Designing a minibinder for a Kordia DUF3887 protein

The target was a DUF3887 domain-containing protein from Kordia, possibly just one domain of it. The site spanned a helical stretch and neighboring strands and loops.

Target sequence: MKKTIYIPLLICISLVYNACNSNASADEPIGKHTFELLQKLDTISSADFGNYFISLEELREFVKDTTIEENFRNAMTKMSKEKYKKGLLQSYEMLKESGERQQINWANITYEEYAFQLRLDNGVTFNDGYLLFTHNAKKYMAKVVSFEYEEKQRLFILSNFELAQ

Starting 63-residue minibinder: MSKFDFDDDYPLNSFELISIFLAYMASDQDIDLRDLNRFVKRKLKKGGQSIEEILKEFFEMNQ

Folding the sequences together gives this model.
């Protein structure tokens, strides 16, 4: 009797999980959140850029969950605020330098697509995502790595962009 | 202007991105994340090394 209830539930969860992983839907708010960040790159300060990401304080609270692997938890615990801010600053500078090389006017980019797959890594379920955007008929892609914190997807890693085609 | 900072067309997957960021965060060395990304992309494009071996090599060179 109890076994029968569990079996149908597990099958439904697995089927839904697999369908979500294979979907290229662009309806997640994290995609628009990241696109809005890119739209502001010409004017946003490095500090405000960093505010689009999960804070170190939030990361340290997140990794109190001991189901997260020890390597990940230790990295967040040992990292200084200065080093975290420096990494965000370097990501900011990298995107702006690449935008200058490609002559991107960030205010004029067009949203094309956000899609993701779920990926379990270090005991954390990440959205392994990409953001497609267009500028002057050229399509670009950036990797968007996020995870759920306090019922919202929080931006964790934003890669440099590259030509999609 | 130097084009050595040109990102090659080697798209890093999420595992590689997370691995790089964790190695950066766990190190007490003063590392430029852009240099680390560039080094890793170059080594992965060349082939023959795992991400762990590449990261180990990078941080040993800075000692």
């Amino acid at each position: 009797m109890k076994k029968t209830i569990y079996i149908p539930l597990l099958i439904c969860i697995s089927l839904v999980y697999n369908a979500c992983n294979s979907n290229a839907s662009a309806d997640e708010p994290i995609g628009k959140h990241t696109f809005e960040l890119l739209q502001k790159l010409d004017t946003i300060s490095s500090a405000d850029f960093g505010n689009y990401f999960i804070s170190l304080e939030e990361l340290r609270e997140f990794v109190k969950d001991t189901t997260i692997e020890e390597n990940f938890r230790n990295a967040m615990t040992k990292m200084s605020k200065e080093k975290y801010k420096k990494g965000l600053l370097q990501s900011y500078e990298m995107l702006k330098e690449s935008g200058e090389r490609q002559q991107i006017n960030w205010a004029n980019i067009t949203y094309e697509e956000y899609a993701f797959q779920l990926r379990l890594d270090n005991g954390v379920t990440f959205n392994d995502g990409y953001l497609l955007f267009t500028h002057n008929a050229k399509k670009y892609m950036a990797k968007v790595v996020s995870f759920e914190y306090e019922e919202k997807q929080r931006l964790f890693i934003l890669s440099n962009f590259e030509l999609a085609q | 202007m130097s084009k050595f900072d040109f990102d090659d067309d080697y798209p890093l997957n999420s595992f590689e991105l997370i691995s790089i960021f964790l190695a950066y965060m766990a190190s007490d060395q003063d590392i430029d994340l852009r240099d680390l990304n560039r080094f890793v992309k170059r080594k992965l494009k060349k082939g023959g090394q795992s991400i762990e071996e590449i990261l180990k090599e990078f941080f040993e060179m800075n000692q």

Every structure and effect here was computed, with nothing measured in a lab. Each mutant was built on the best binder so far, the working design, and compared with it. Substitutions were always in the binder, and their contact partners in the target.

1. The first mutant combined tyrosine 10 to asparagine, isoleucine 18 to tryptophan and leucine 22 to phenylalanine. The original side chains grazed Glu162, rested on Phe126 and Val145, and met Phe72, respectively. The modelled complex seemed far more loosely bound. The tryptophan also reached Phe72 and Phe156, but the pose shifted, perhaps because larger rings crowded this hydrophobic patch.

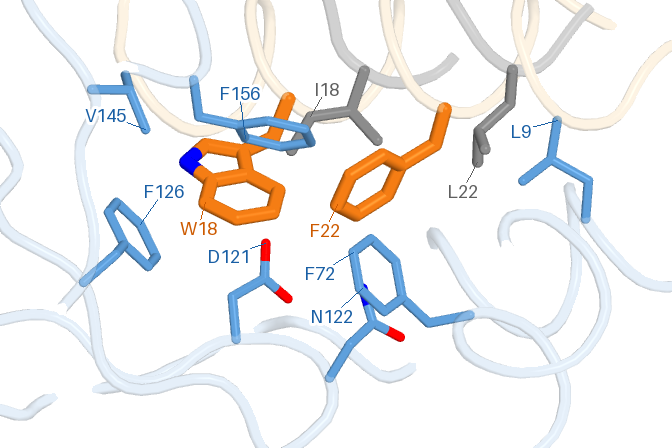
Isoleucine 18 to tryptophan and leucine 22 to phenylalanine near target Phe72, Phe126 and Val145, with old side chains gray, new ones orange and target residues blue. Dashes in these pictures mark polar contacts in a single prediction; a bond that most other predictions lack is treated as absent in the text.

2. Leucine 33 to isoleucine altered a residue lying against Gly87 and Gln90. The model suggested that affinity stayed where it was. Isoleucine left Gly87 but kept the packing and backbone hydrogen bond with Gln90, which apparently sufficed. Leucine stayed.

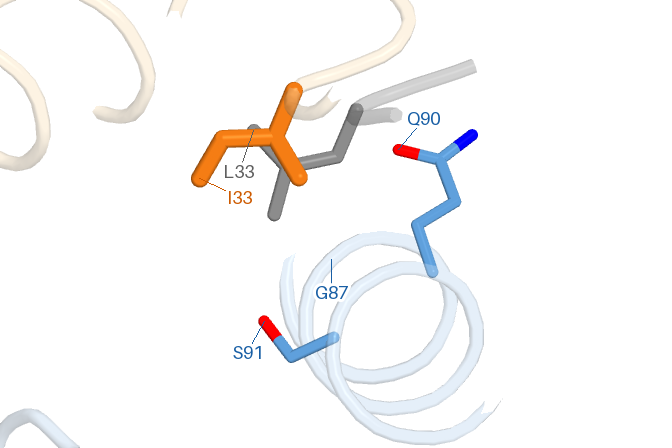
Leucine 33 to isoleucine near target Gly87, Gln90 and Ser91.

3. Asparagine 37 to tyrosine replaced a helix residue with no steady target contact. Predicted binding improved, and this became the working design. The ring settled on Met94, probably covering nonpolar surface that the short amide could not.

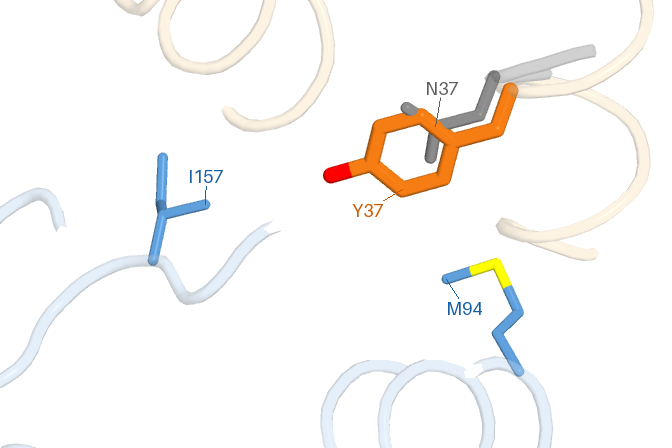
Asparagine 37 to tyrosine near target Met94 and Ile157.

4. Tyrosine 24 to tryptophan changed a ring that lay on Lys83 and Gly87 and hydrogen-bonded to their backbones. The predicted complex seemed more loosely bound. Tryptophan kept the packing, but the pose moved and the side-chain hydrogen bonds vanished, a plausible cost of losing the hydroxyl in this setting.

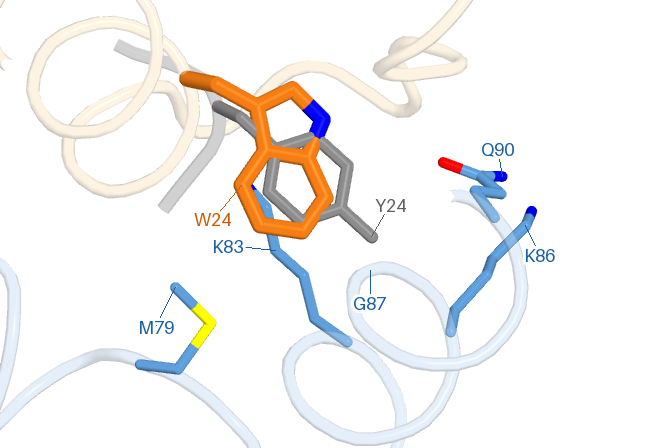
Tyrosine 24 to tryptophan near target Lys83, Lys86 and Gly87.

5. Methionine 25 to tyrosine swapped a side chain nestled among Met76, Met79, Tyr84 and Phe156. The model put affinity at about the same level, so methionine stayed. In a shifted pose, tyrosine kept all those partners except Phe156, suggesting room for either residue.

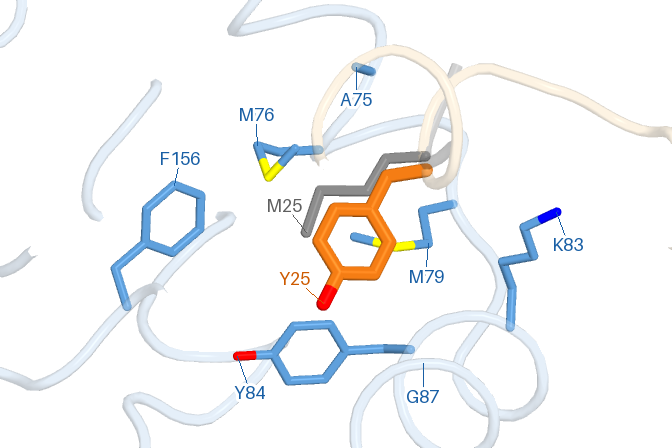
Methionine 25 to tyrosine near target Met76, Met79, Tyr84 and Phe156.

6. Asparagine 13 to serine shortened a loop residue without a steady partner. Predicted binding was essentially unchanged, and the substitution was not kept. Serine only brushed Lys143, probably too lightly to matter.

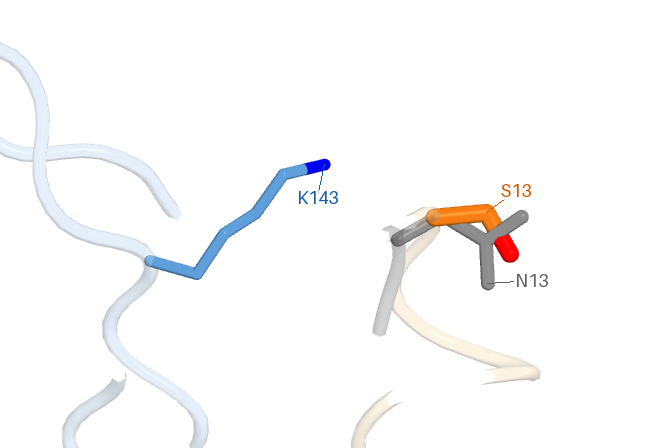
Asparagine 13 to serine near target Lys143.

7. Arginine 34 to tyrosine replaced a residue that lay along Gln90 and Met94 and formed a salt bridge with Glu93. The modelled complex seemed much more loosely bound. Only the Met94 contact survived. A neutral ring likely could not stand in for a long, positive side chain beside this acidic stretch of helix.

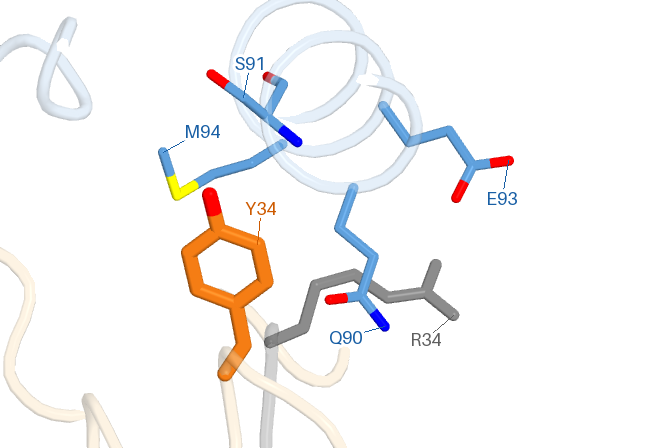
Arginine 34 to tyrosine near target Gln90, Glu93 and Met94.

8. This mutant joined proline 11 to valine, tyrosine 24 to tryptophan and methionine 25 to tyrosine. The proline had rested on Glu162, the tyrosine on Lys83 and Gly87, and the methionine on the patch around Met76. The model suggested higher affinity, and all three were carried forward. As the pose shifted, valine met Met141, tryptophan added Lys86, and the binder's Phe15 gained Arg119 and Asp121. Neither aromatic substitution had helped alone, and valine was not tested separately, so the credit belonged to the combination.

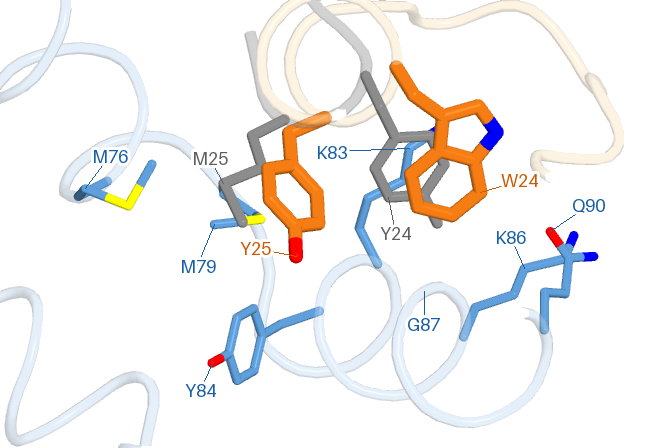
Tyrosine 24 to tryptophan and methionine 25 to tyrosine near target Met76, Met79, Lys83 and Lys86.

9. Leucine 12 to phenylalanine came with arginine 34 to methionine and arginine 38 to aspartate. The leucine grazed Lys143, while the arginines between them made salt bridges to Glu93 and Glu97. Predicted binding weakened sharply. Phenylalanine still only grazed Lys143, methionine held just Met94, and aspartate had no steady partner. The lost charge pairing was a likely contributor, though not an isolated one.

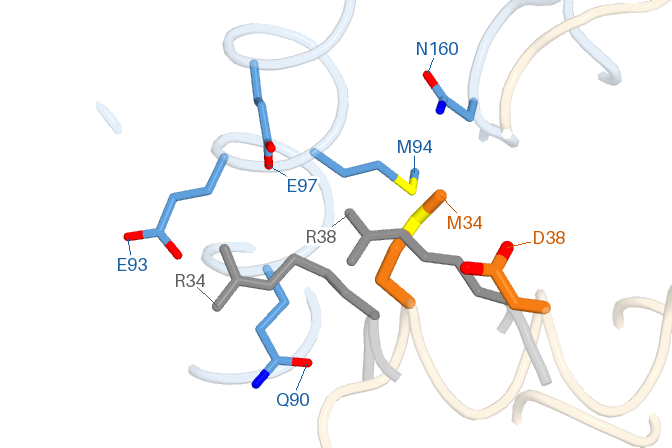
Arginine 34 to methionine and arginine 38 to aspartate near target Glu93, Met94 and Glu97.

10. Next came aspartate 8 to arginine, leucine 12 to glutamine and lysine 41 to proline. The aspartate had no steady contact, the leucine skimmed Lys143, and the lysine paired with Glu162. The modelled complex seemed far more loosely bound. Arginine and glutamine added no contacts, and the salt bridge disappeared. Proline, lacking a backbone amide hydrogen, may also have disturbed its helix.

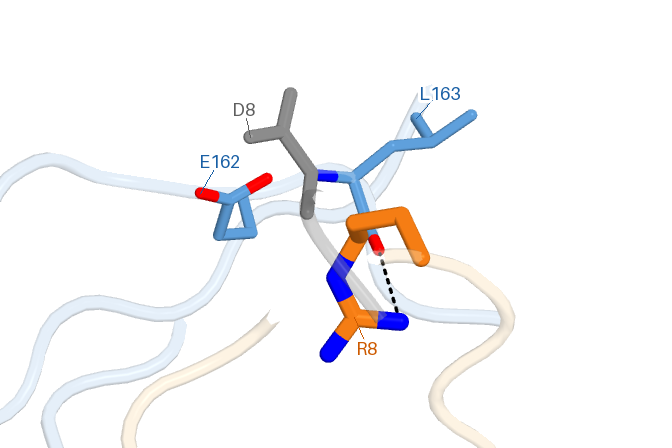
Aspartate 8 to arginine near target Glu162 and Leu163, with the old binder laid onto the new pose.

11. Leucine 17 to glutamine changed a helix residue packed against Lys143, Ile157 and Ser159. The model suggested far lower affinity and could not place the binder with confidence. A polar amide was probably a poor substitute for a hydrophobic anchor on the target's strands.

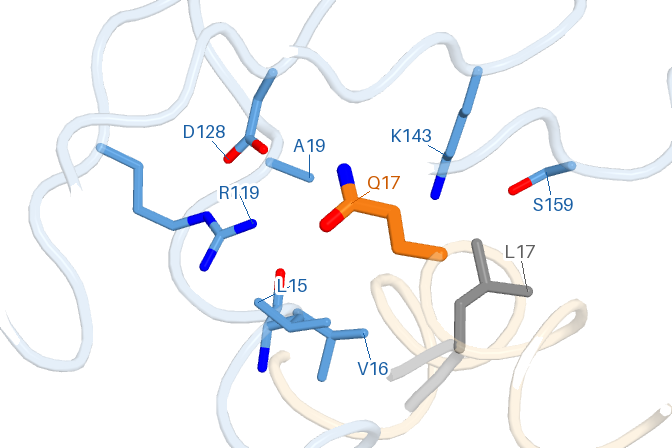
Leucine 17 to glutamine near target Asp128, Lys143 and Ser159.

12. This mutant carried aspartate 8 to tryptophan, leucine 22 to isoleucine and arginine 38 to isoleucine. The aspartate lacked a partner, the leucine touched Phe72, and the arginine paired with Glu97. Predicted binding was about unchanged, so none was kept. Tryptophan spread over a patch including Leu132, Tyr140 and Met141, and the binder's Ile22 added Ala75, but position 38 lost its salt bridge. Gains and losses may have cancelled.

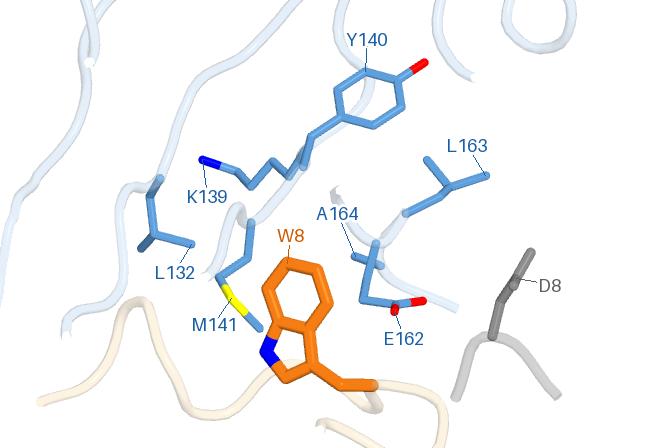
Aspartate 8 to tryptophan near target Leu132, Tyr140 and Met141, with the old binder laid onto the new pose.

13. Alanine 26 to lysine lengthened a helix residue that had no steady contact. The predicted complex seemed more tightly bound, making this the working design. Lysine lay across Ala75 and hydrogen-bonded to Asn71, apparently extending the interface with both its carbon chain and its amino tip.

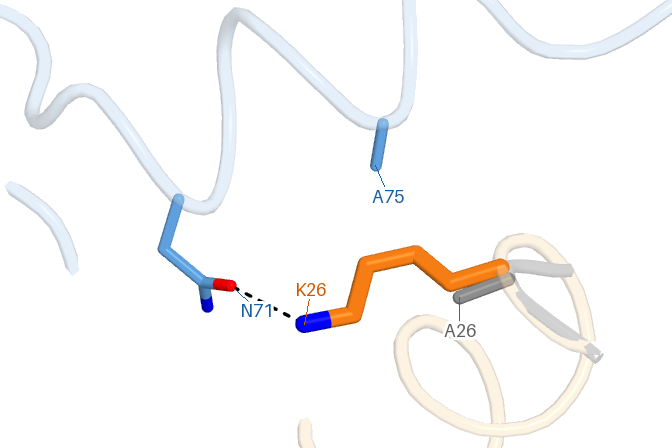
Alanine 26 to lysine near target Asn71 and Ala75.

14. Aspartate 7 to asparagine, tyrosine 25 to lysine and aspartate 32 to glutamate came together. The first had no steady partner, the tyrosine sat on Met76, Met79 and Tyr84, and the last skimmed Gln90. The model suggested much lower affinity. Asparagine stayed unpaired and glutamate packed against Gln90, while lysine touched only Ala75 and Met79. Putting a charge in that hydrophobic patch was the likeliest cause, though unproven.

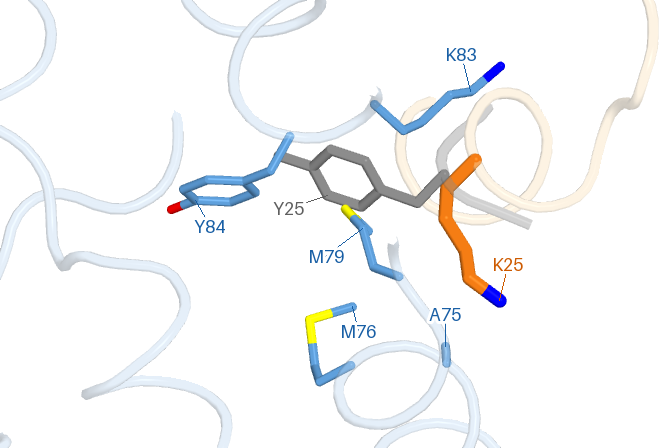
Tyrosine 25 to lysine near target Ala75, Met76, Met79 and Tyr84.

15. Lysine 41 to arginine changed the salt-bridge partner of Glu162. Predicted binding held about level, and lysine stayed. Arginine made the same bridge, suggesting that either positive side chain would serve.

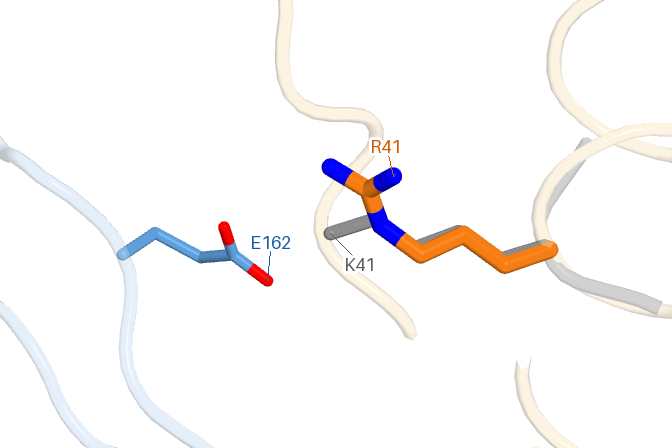
Lysine 41 to arginine near target Glu162.

16. This mutant combined phenylalanine 6 to tyrosine, glutamine 29 to glutamate and tyrosine 37 to serine. The phenylalanine had no steady contact, the glutamine brushed Lys83, and the tyrosine covered Met94 and Asn160. The modelled complex seemed far more loosely bound. The new tyrosine found Met141 and glutamate still brushed Lys83, but serine lost both partners. Removing the ring that had helped in mutant 3 plausibly contributed.

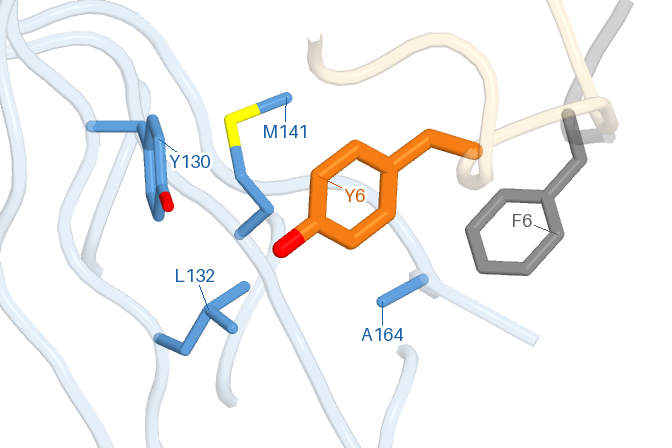
Phenylalanine 6 to tyrosine near target Leu132 and Met141, with the old binder laid onto the new pose.

17. Leucine 12 to phenylalanine, now alone, enlarged a loop residue that grazed Lys143. The model suggested lower affinity. The ring made the same faint contact, which did not explain the drop, although the binder's Leu33 and Arg34 lost some packing elsewhere.

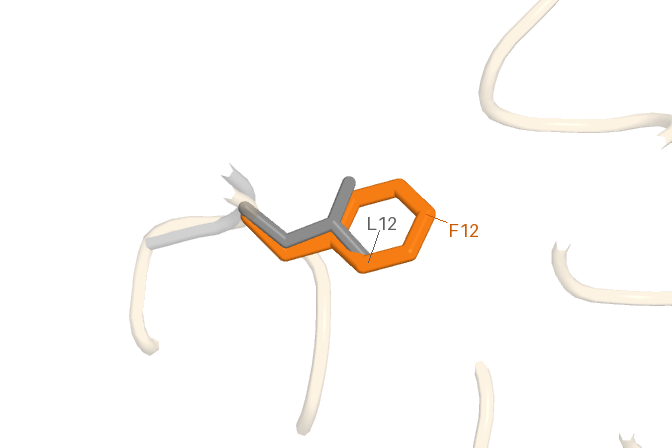
Leucine 12 to phenylalanine, with no target residue close enough to be drawn.

18. Phenylalanine 6 to glutamate put a charge at a position without steady contacts. Predicted binding was about unchanged, and phenylalanine stayed. Glutamate found no partner either, consistent with a position outside the interface.

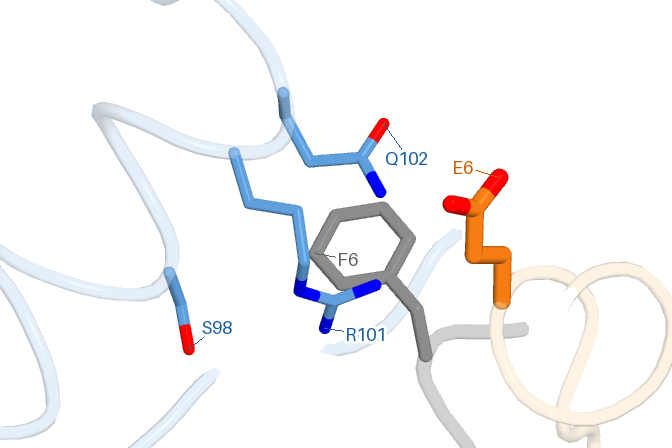
Phenylalanine 6 to glutamate, with target Ser98, Arg101 and Gln102.

The best design was mutant 13, which had a confidently modelled interface and was predicted to bind far better than the start. It carried proline 11 to valine, tyrosine 24 to tryptophan, methionine 25 to tyrosine, alanine 26 to lysine and asparagine 37 to tyrosine.

Final sequence: MSKFDFDDDYVLNSFELISIFLAWYKSDQDIDLRDLYRFVKRKLKKGGQSIEEILKEFFEMNQ

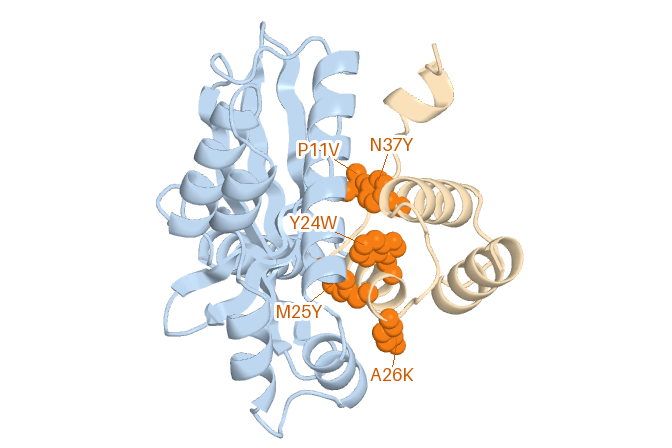
The final complex, with the target pale blue, the binder pale orange and side chains that differ from the start as orange spheres.

For this target, the predictions favored a binder helix with a hydrophobic face: Leu17, Ile18, Phe21 and Leu22 against the target's Ile157, Val145, Phe126 and Phe72, and methionine or tyrosine at 25 against its Met76 and Met79. Tryptophan at 24 was favored only alongside the binder's Val11 and Tyr25. At the edges, the model preferred lysine at 26 for the target's Asn71 and Ala75, and tyrosine at 37 for its Met94. It also favored arginine at 34 facing the target's Glu93 and Glu97, with either lysine or arginine at 41 for its Glu162.

The clearest things to avoid were glutamine at 17, tyrosine at 34 and phenylalanine at 12. Larger rings at 18 and 22, lysine at 25, serine at 37, aspartate at 38 and proline at 41 also looked risky, but were seen only in combinations.